# Tuning a minibinder against a 4Fe-4S ferredoxin-type protein

The target was a bacterial 4Fe-4S ferredoxin-type domain-containing protein, possibly just one domain of it.

Target sequence: MKIKRDIIHIDEEKCDGCGKCIRSCVEGALRIIDGKARLIAEKYCDGSGICVWKCQLSALKIVEREADEFEEIIVQGRC

Starting binder sequence: SNILKKFESEEEALRNALKMFKKIRPRLKRLKKRAKENGSDDARRAFIFYKDIVKDVLIMPMRVVDRAEERGKYKDLVREIRRLYLEIVALLNN

Nothing was measured in a lab, so every structure and outcome below is a computational prediction.

## The acidic patch and the rim

Trial 1 made the changes R27E and P61R in the starting binder, the first baseline. The predicted effect on binding was strongly unfavorable. Binder R27, on helix 2, had formed salt bridges with target E27, D46 and E72, while P61, on helix 3, had rested against target W53. The variant could not be placed reliably, so its contacts are unknown. A glutamate facing that acidic patch would plausibly be repelled, although the bulky arginine at 61 may also have been responsible.

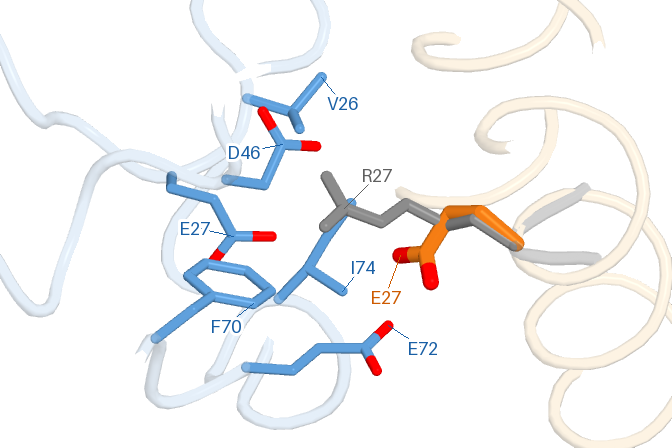
R27E, with the variant overlaid on the earlier design's pose near target E27, D46 and E72, showing the old side chain in gray, the new one in orange and target residues in blue. Throughout, dashed lines are the polar contacts of just the one model drawn; the text goes by what most predictions agree on, which may be fewer bonds.

Trial 2 introduced K5Q and K19T, which left predicted affinity about unchanged. On helix 1, binder K5 had only grazed target S58, and Q5 made a backbone hydrogen bond to it. On helix 2, the short threonine gave up K19's salt bridge to target D6. Either that bridge mattered little or the changes offset each other. The baseline stayed.

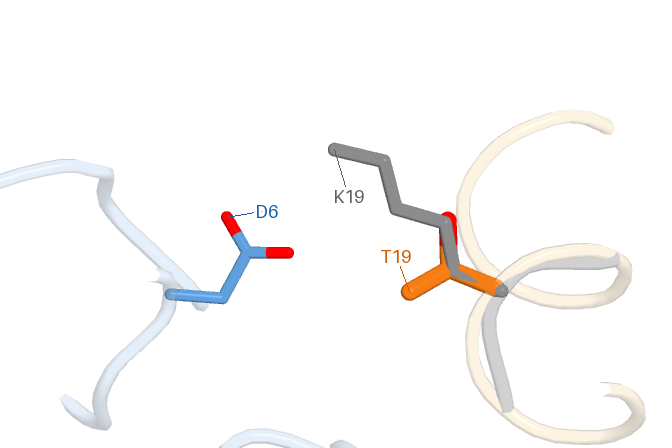
K19T beside target D6.

## Along target V26, I50 and W53

In trial 3, I3E and F49Q were together predicted to be favorable for binding. Binder E3 lay against target W53, as the isoleucine had. On helix 3, Q49 kept the phenylalanine's contact with target V26 and added a hydrogen bond to target Q76, something a phenyl ring cannot offer. Binder M60 also gained contact with target K54. Neither change was tested alone, so the credit could not be assigned. Both entered the baseline.

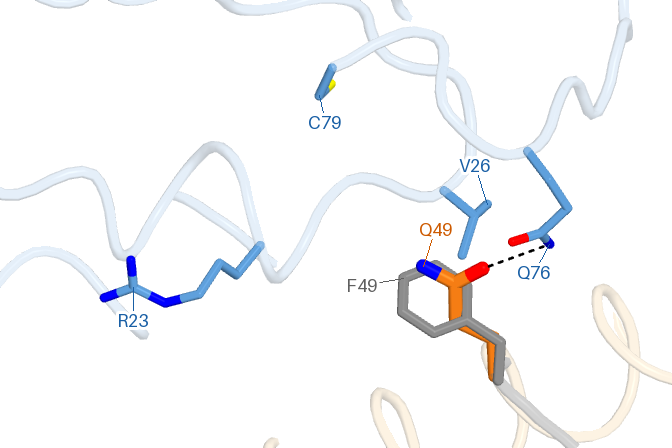
F49Q among target R23, V26, Q76 and C79.

Trial 4's change, V57S, was neutral for predicted binding. Binder V57, on helix 3, had touched target I50 and W53, and the smaller, polar serine reached only I50. Elsewhere, binder K23 gained a salt bridge to target D6 and binder M60 lost target K54. Valine's extra hydrophobic surface seemed dispensable, but the baseline kept it.

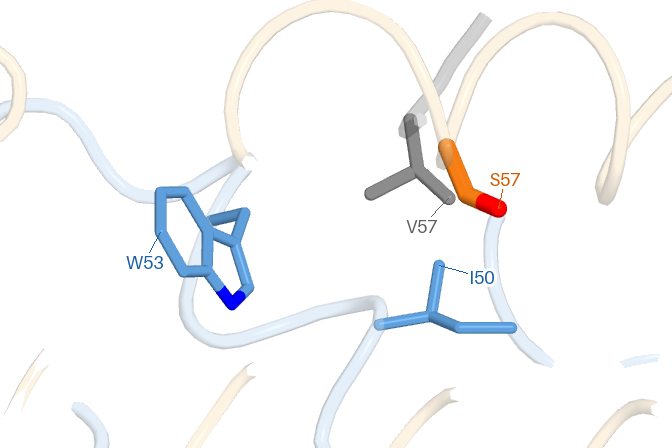
V57S next to target I50 and W53.

## Target E27, E72 and K54

After trial 5's A13Y, R27F and I53E, predicted binding deteriorated sharply. Binder F27 lay against target V26 and E27 but could not replace arginine's salt bridges. Binder I53 had packed against target S24, V26 and I50, whereas E53 left the latter two and paired with target R23 and K54. Binder Y13 pressed onto target W53, which lost its contacts with binder E3 and N16. The new charge pairs evidently did not make up for the losses, though no single change could be blamed. All were discarded.

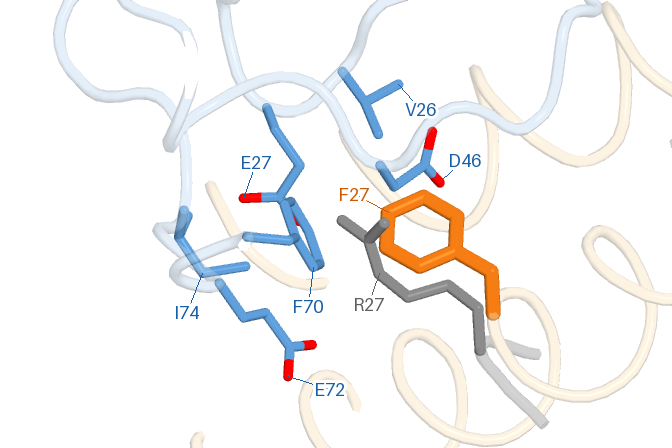
R27F near target V26, E27, D46 and E72.

With trial 6's R27K, the binder was expected to bind more tightly. Lysine kept the salt bridges to target E27 and E72, but lost the one to D46 along with arginine's packing against those glutamates. The contacts did not explain the gain. Since this change came alone, it did show that lysine was preferred here, and K27 joined the baseline.

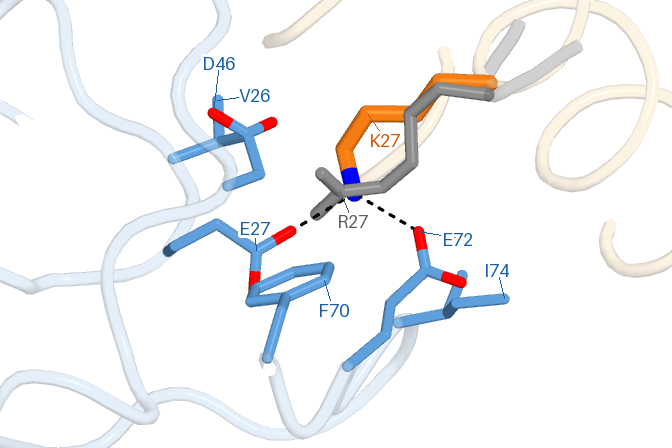
R27K facing target E27, D46 and E72.

Trial 7 combined E12D, D56E and M60I, and the predicted effect was favorable. Binder position 12 had no lasting target contact either way. On helix 3, E56 preserved the salt bridge to target K54, and I60 took over methionine's place against target W53. Binder A17 gained contact with W53 and binder V57 with K54, while binder N16 lost its hydrogen bond to W53. A longer acid and a branched hydrophobic side chain may have seated the helix better, but their effects were not separated. All three changes were carried forward.

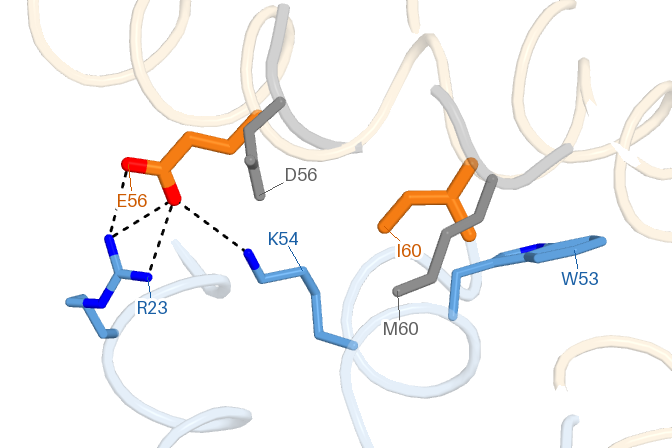
M60I and D56E with target R23, W53 and K54.

## The surface around target W53

Trial 8 brought K5Q, F7L and K19A, which lowered predicted affinity. None of the new side chains held a steady target contact. Binder F7, in the loop after helix 1, had covered target V52 and W53, and K19 had paired with target D6. Binder E3 and K6 also came away from W53, and K6 lost its hydrogen bond to the backbone of target C55. Because trial 2 had tolerated K5Q and the loss of K19's bridge, the missing aromatic ring was the likeliest cause. The baseline was retained.

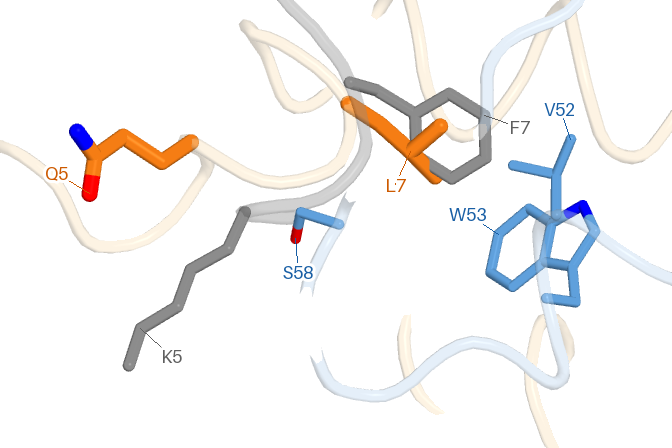
F7L and K5Q near target V52, W53 and S58.

In trial 9, A13E, M20F and E56P were predicted to be very unfavorable for binding. Binder E13, like the alanine, only brushed target W53. Binder F20 kept methionine's contacts with target S48, I50 and W53 and added G49. Binder P56 lost the salt bridge to target K54, and binder K27 swapped target E72 for D46. Proline lacks the backbone NH that a helix needs, so it may have distorted helix 3, although crowding by F20 was also possible. None was kept.

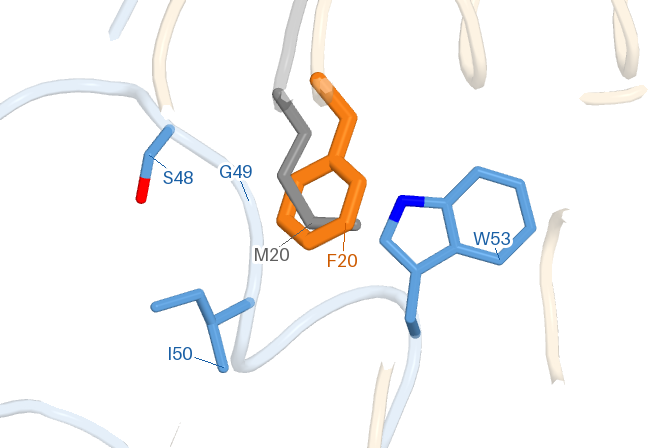
M20F against target S48, G49, I50 and W53.

## The edge at target V26 and I74

Trial 10's Q49M change was neutral for predicted binding. Methionine lay against target V26 as glutamine had, while binder K27 gained a bridge to target D46 and binder E3 lost target W53. A polar tip thus seemed unnecessary at binder position 49, which cautions against crediting trial 3 to its hydrogen bond. Q49 stayed.

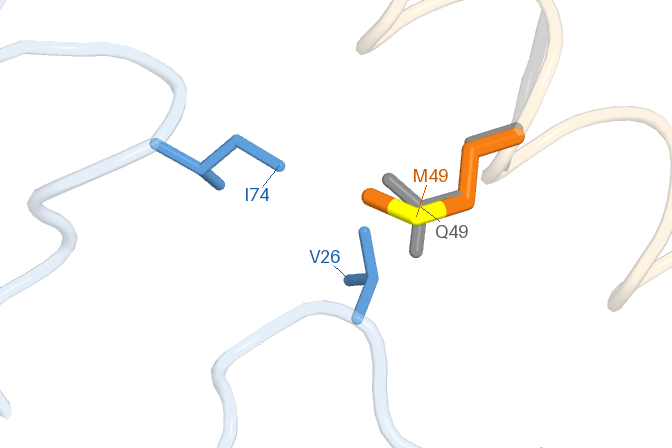
Q49M beside target V26 and I74.

After trial 11's A46R and D52R, predicted binding remained comparable. Binder A46, on helix 3, had sat against target I74. Arginine instead touched target V26, hydrogen-bonded to the backbones of target V26 and I73, and formed a salt bridge with target E27. Binder position 52 stayed clear of the target. The added polar contacts brought no net benefit, perhaps because they competed with water, and the baseline stood.

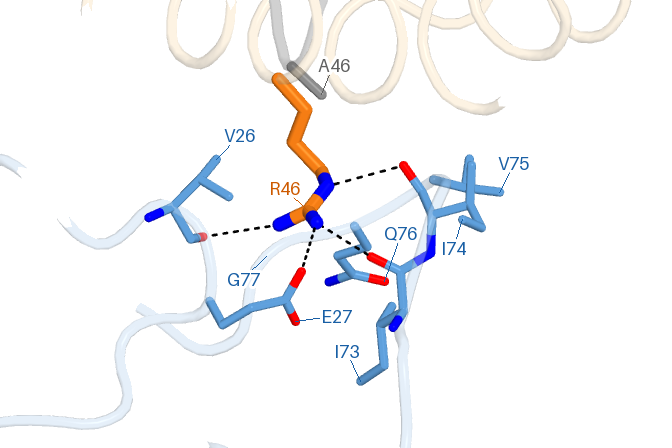
A46R near target V26, E27, I73 and I74.

## Binder positions 27, 46 and 61

With trial 12's K27R, P61V and R67E, the binder was expected to bind less tightly. Binder R27 regained the bridge to target D46, V61 lay against target W53 as proline had, and position 67 remained out of contact. Binder E3 and I60 both lost W53, although binder V57 gained it. The decline agreed with trial 6's preference for lysine, but the other changes could have contributed. The baseline kept K27.

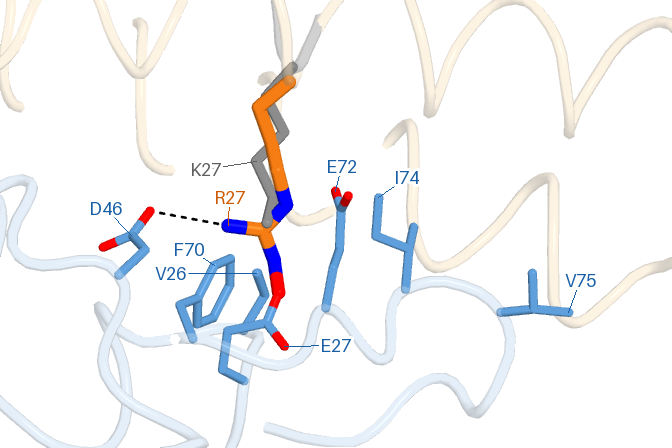
K27R among target E27, D46 and E72.

Trial 13 paired A46R with P61V, and the predicted effect was neutral. Binder R46 traded alanine's contact with target I74 for a salt bridge to target E27, and V61 again met target W53. Since A46R had also been tolerated in trial 11, valine seemed an acceptable substitute at 61, making it a weaker suspect for trial 12's decline. Neither change was adopted.

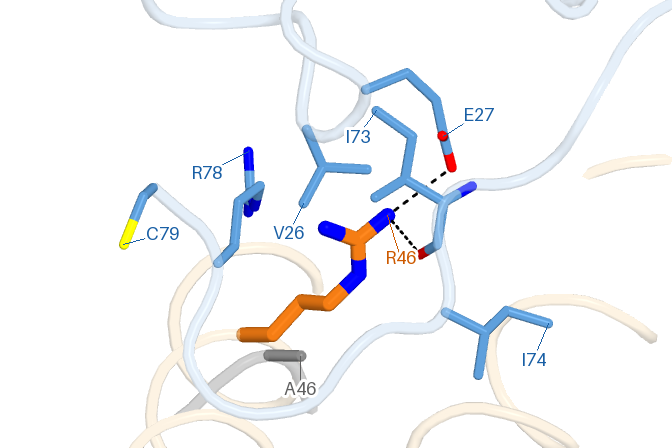
A46R with target V26, E27, I73 and I74.

## Target I74, K54 and D6

Trial 14 introduced A46Q and E56F, which reduced predicted affinity. Binder Q46 stayed against target I74 and added hydrogen bonds to the backbones of target I73 and I74. Binder F56, having no charge, only skimmed target K54, and binder Q49 lost target V26. The missing salt bridge was one possible cause, but the pair did not isolate it. The baseline was unchanged.

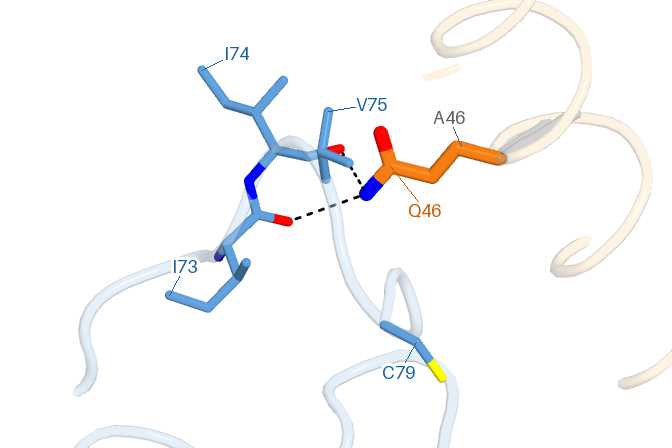
A46Q beside target I73, I74 and V75.

In trial 15, A46V, E56W and I60W were together predicted to be neutral for binding. Binder V46 made only slight contact with target I74, W56 lost the bridge to target K54, and W60 lay against target W53. Binder Y50 gained target I50 and binder V57 gained W53, while binder A17 lost it. The K54 bridge was therefore not indispensable, and its loss alone was an incomplete explanation for trial 14. New packing may have compensated here. These changes were not kept.

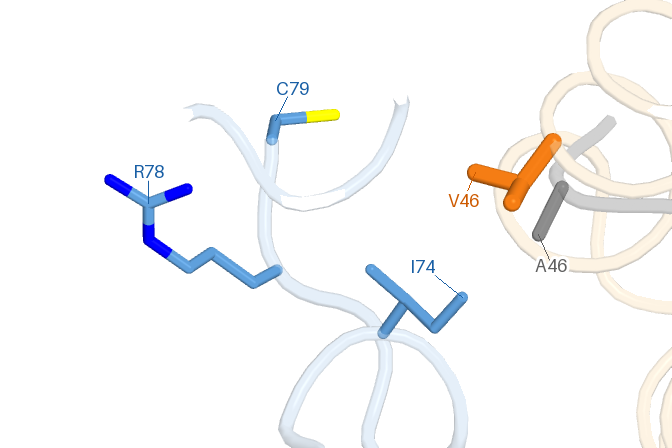
A46V near target I74, R78 and C79.

Trial 16's K19R change was also neutral for predicted binding. Binder R19 packed against target D6 and I62 in place of lysine's salt bridge to D6. As in trial 2, that bridge seemed optional, and the baseline kept lysine.

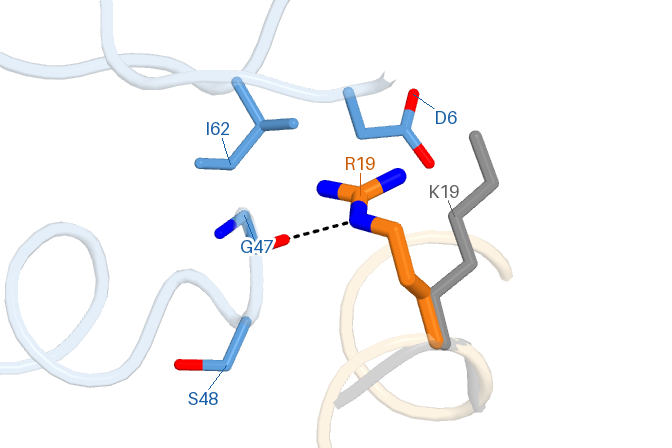
K19R near target D6 and I62.

## The whole interface

The best design was the one from trial 7, carrying I3E, E12D, R27K, F49Q, D56E and M60I. It was predicted to bind far better than the start, and its interface was modelled with confidence.

Final binder sequence: SNELKKFESEEDALRNALKMFKKIRPKLKRLKKRAKENGSDDARRAFIQYKDIVKEVLIIPMRVVDRAEERGKYKDLVREIRRLYLEIVALLNN

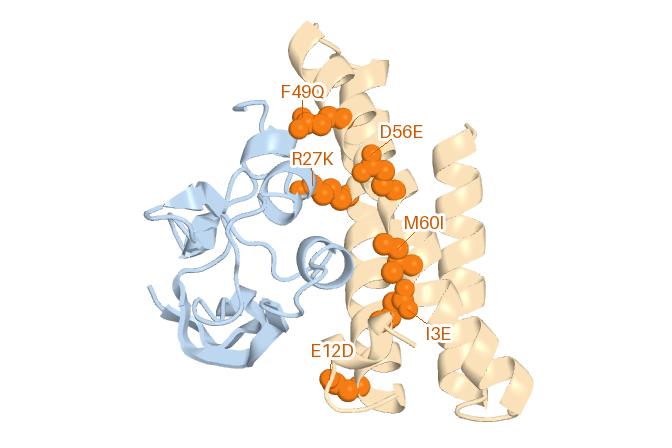
The final complex, with the target in pale blue, the binder in pale orange and side chains that differ from the start as orange spheres.

The predictions favor a binder that surrounds target W53 and I50 with mostly nonpolar side chains. Binder F7, A17, M20, I60, P61 and V64 covered W53, while binder M20, I24, I53 and V57 covered I50. An aromatic ring at binder position 7 and a hydrophobic residue at 53 look worth keeping, although both were changed only in combinations.

The target's acidic patch calls for positive charge. The predictions favor lysine over arginine at binder position 27, facing target E27 and E72, with binder R30 also pairing with E72. Glutamate at binder position 56 is a reasonable partner for target K54, though not an essential one. Binder positions 19, 46, 49 and 57 tolerated substitutions, and extra polar contacts from 46 gave no predicted gain.

The predictions argue most strongly against the combinations that put an acidic or aromatic residue at binder position 27, an acid at 53 or a proline at 56. Their accompanying changes, P61R, A13Y, A13E and M20F, remain under suspicion too.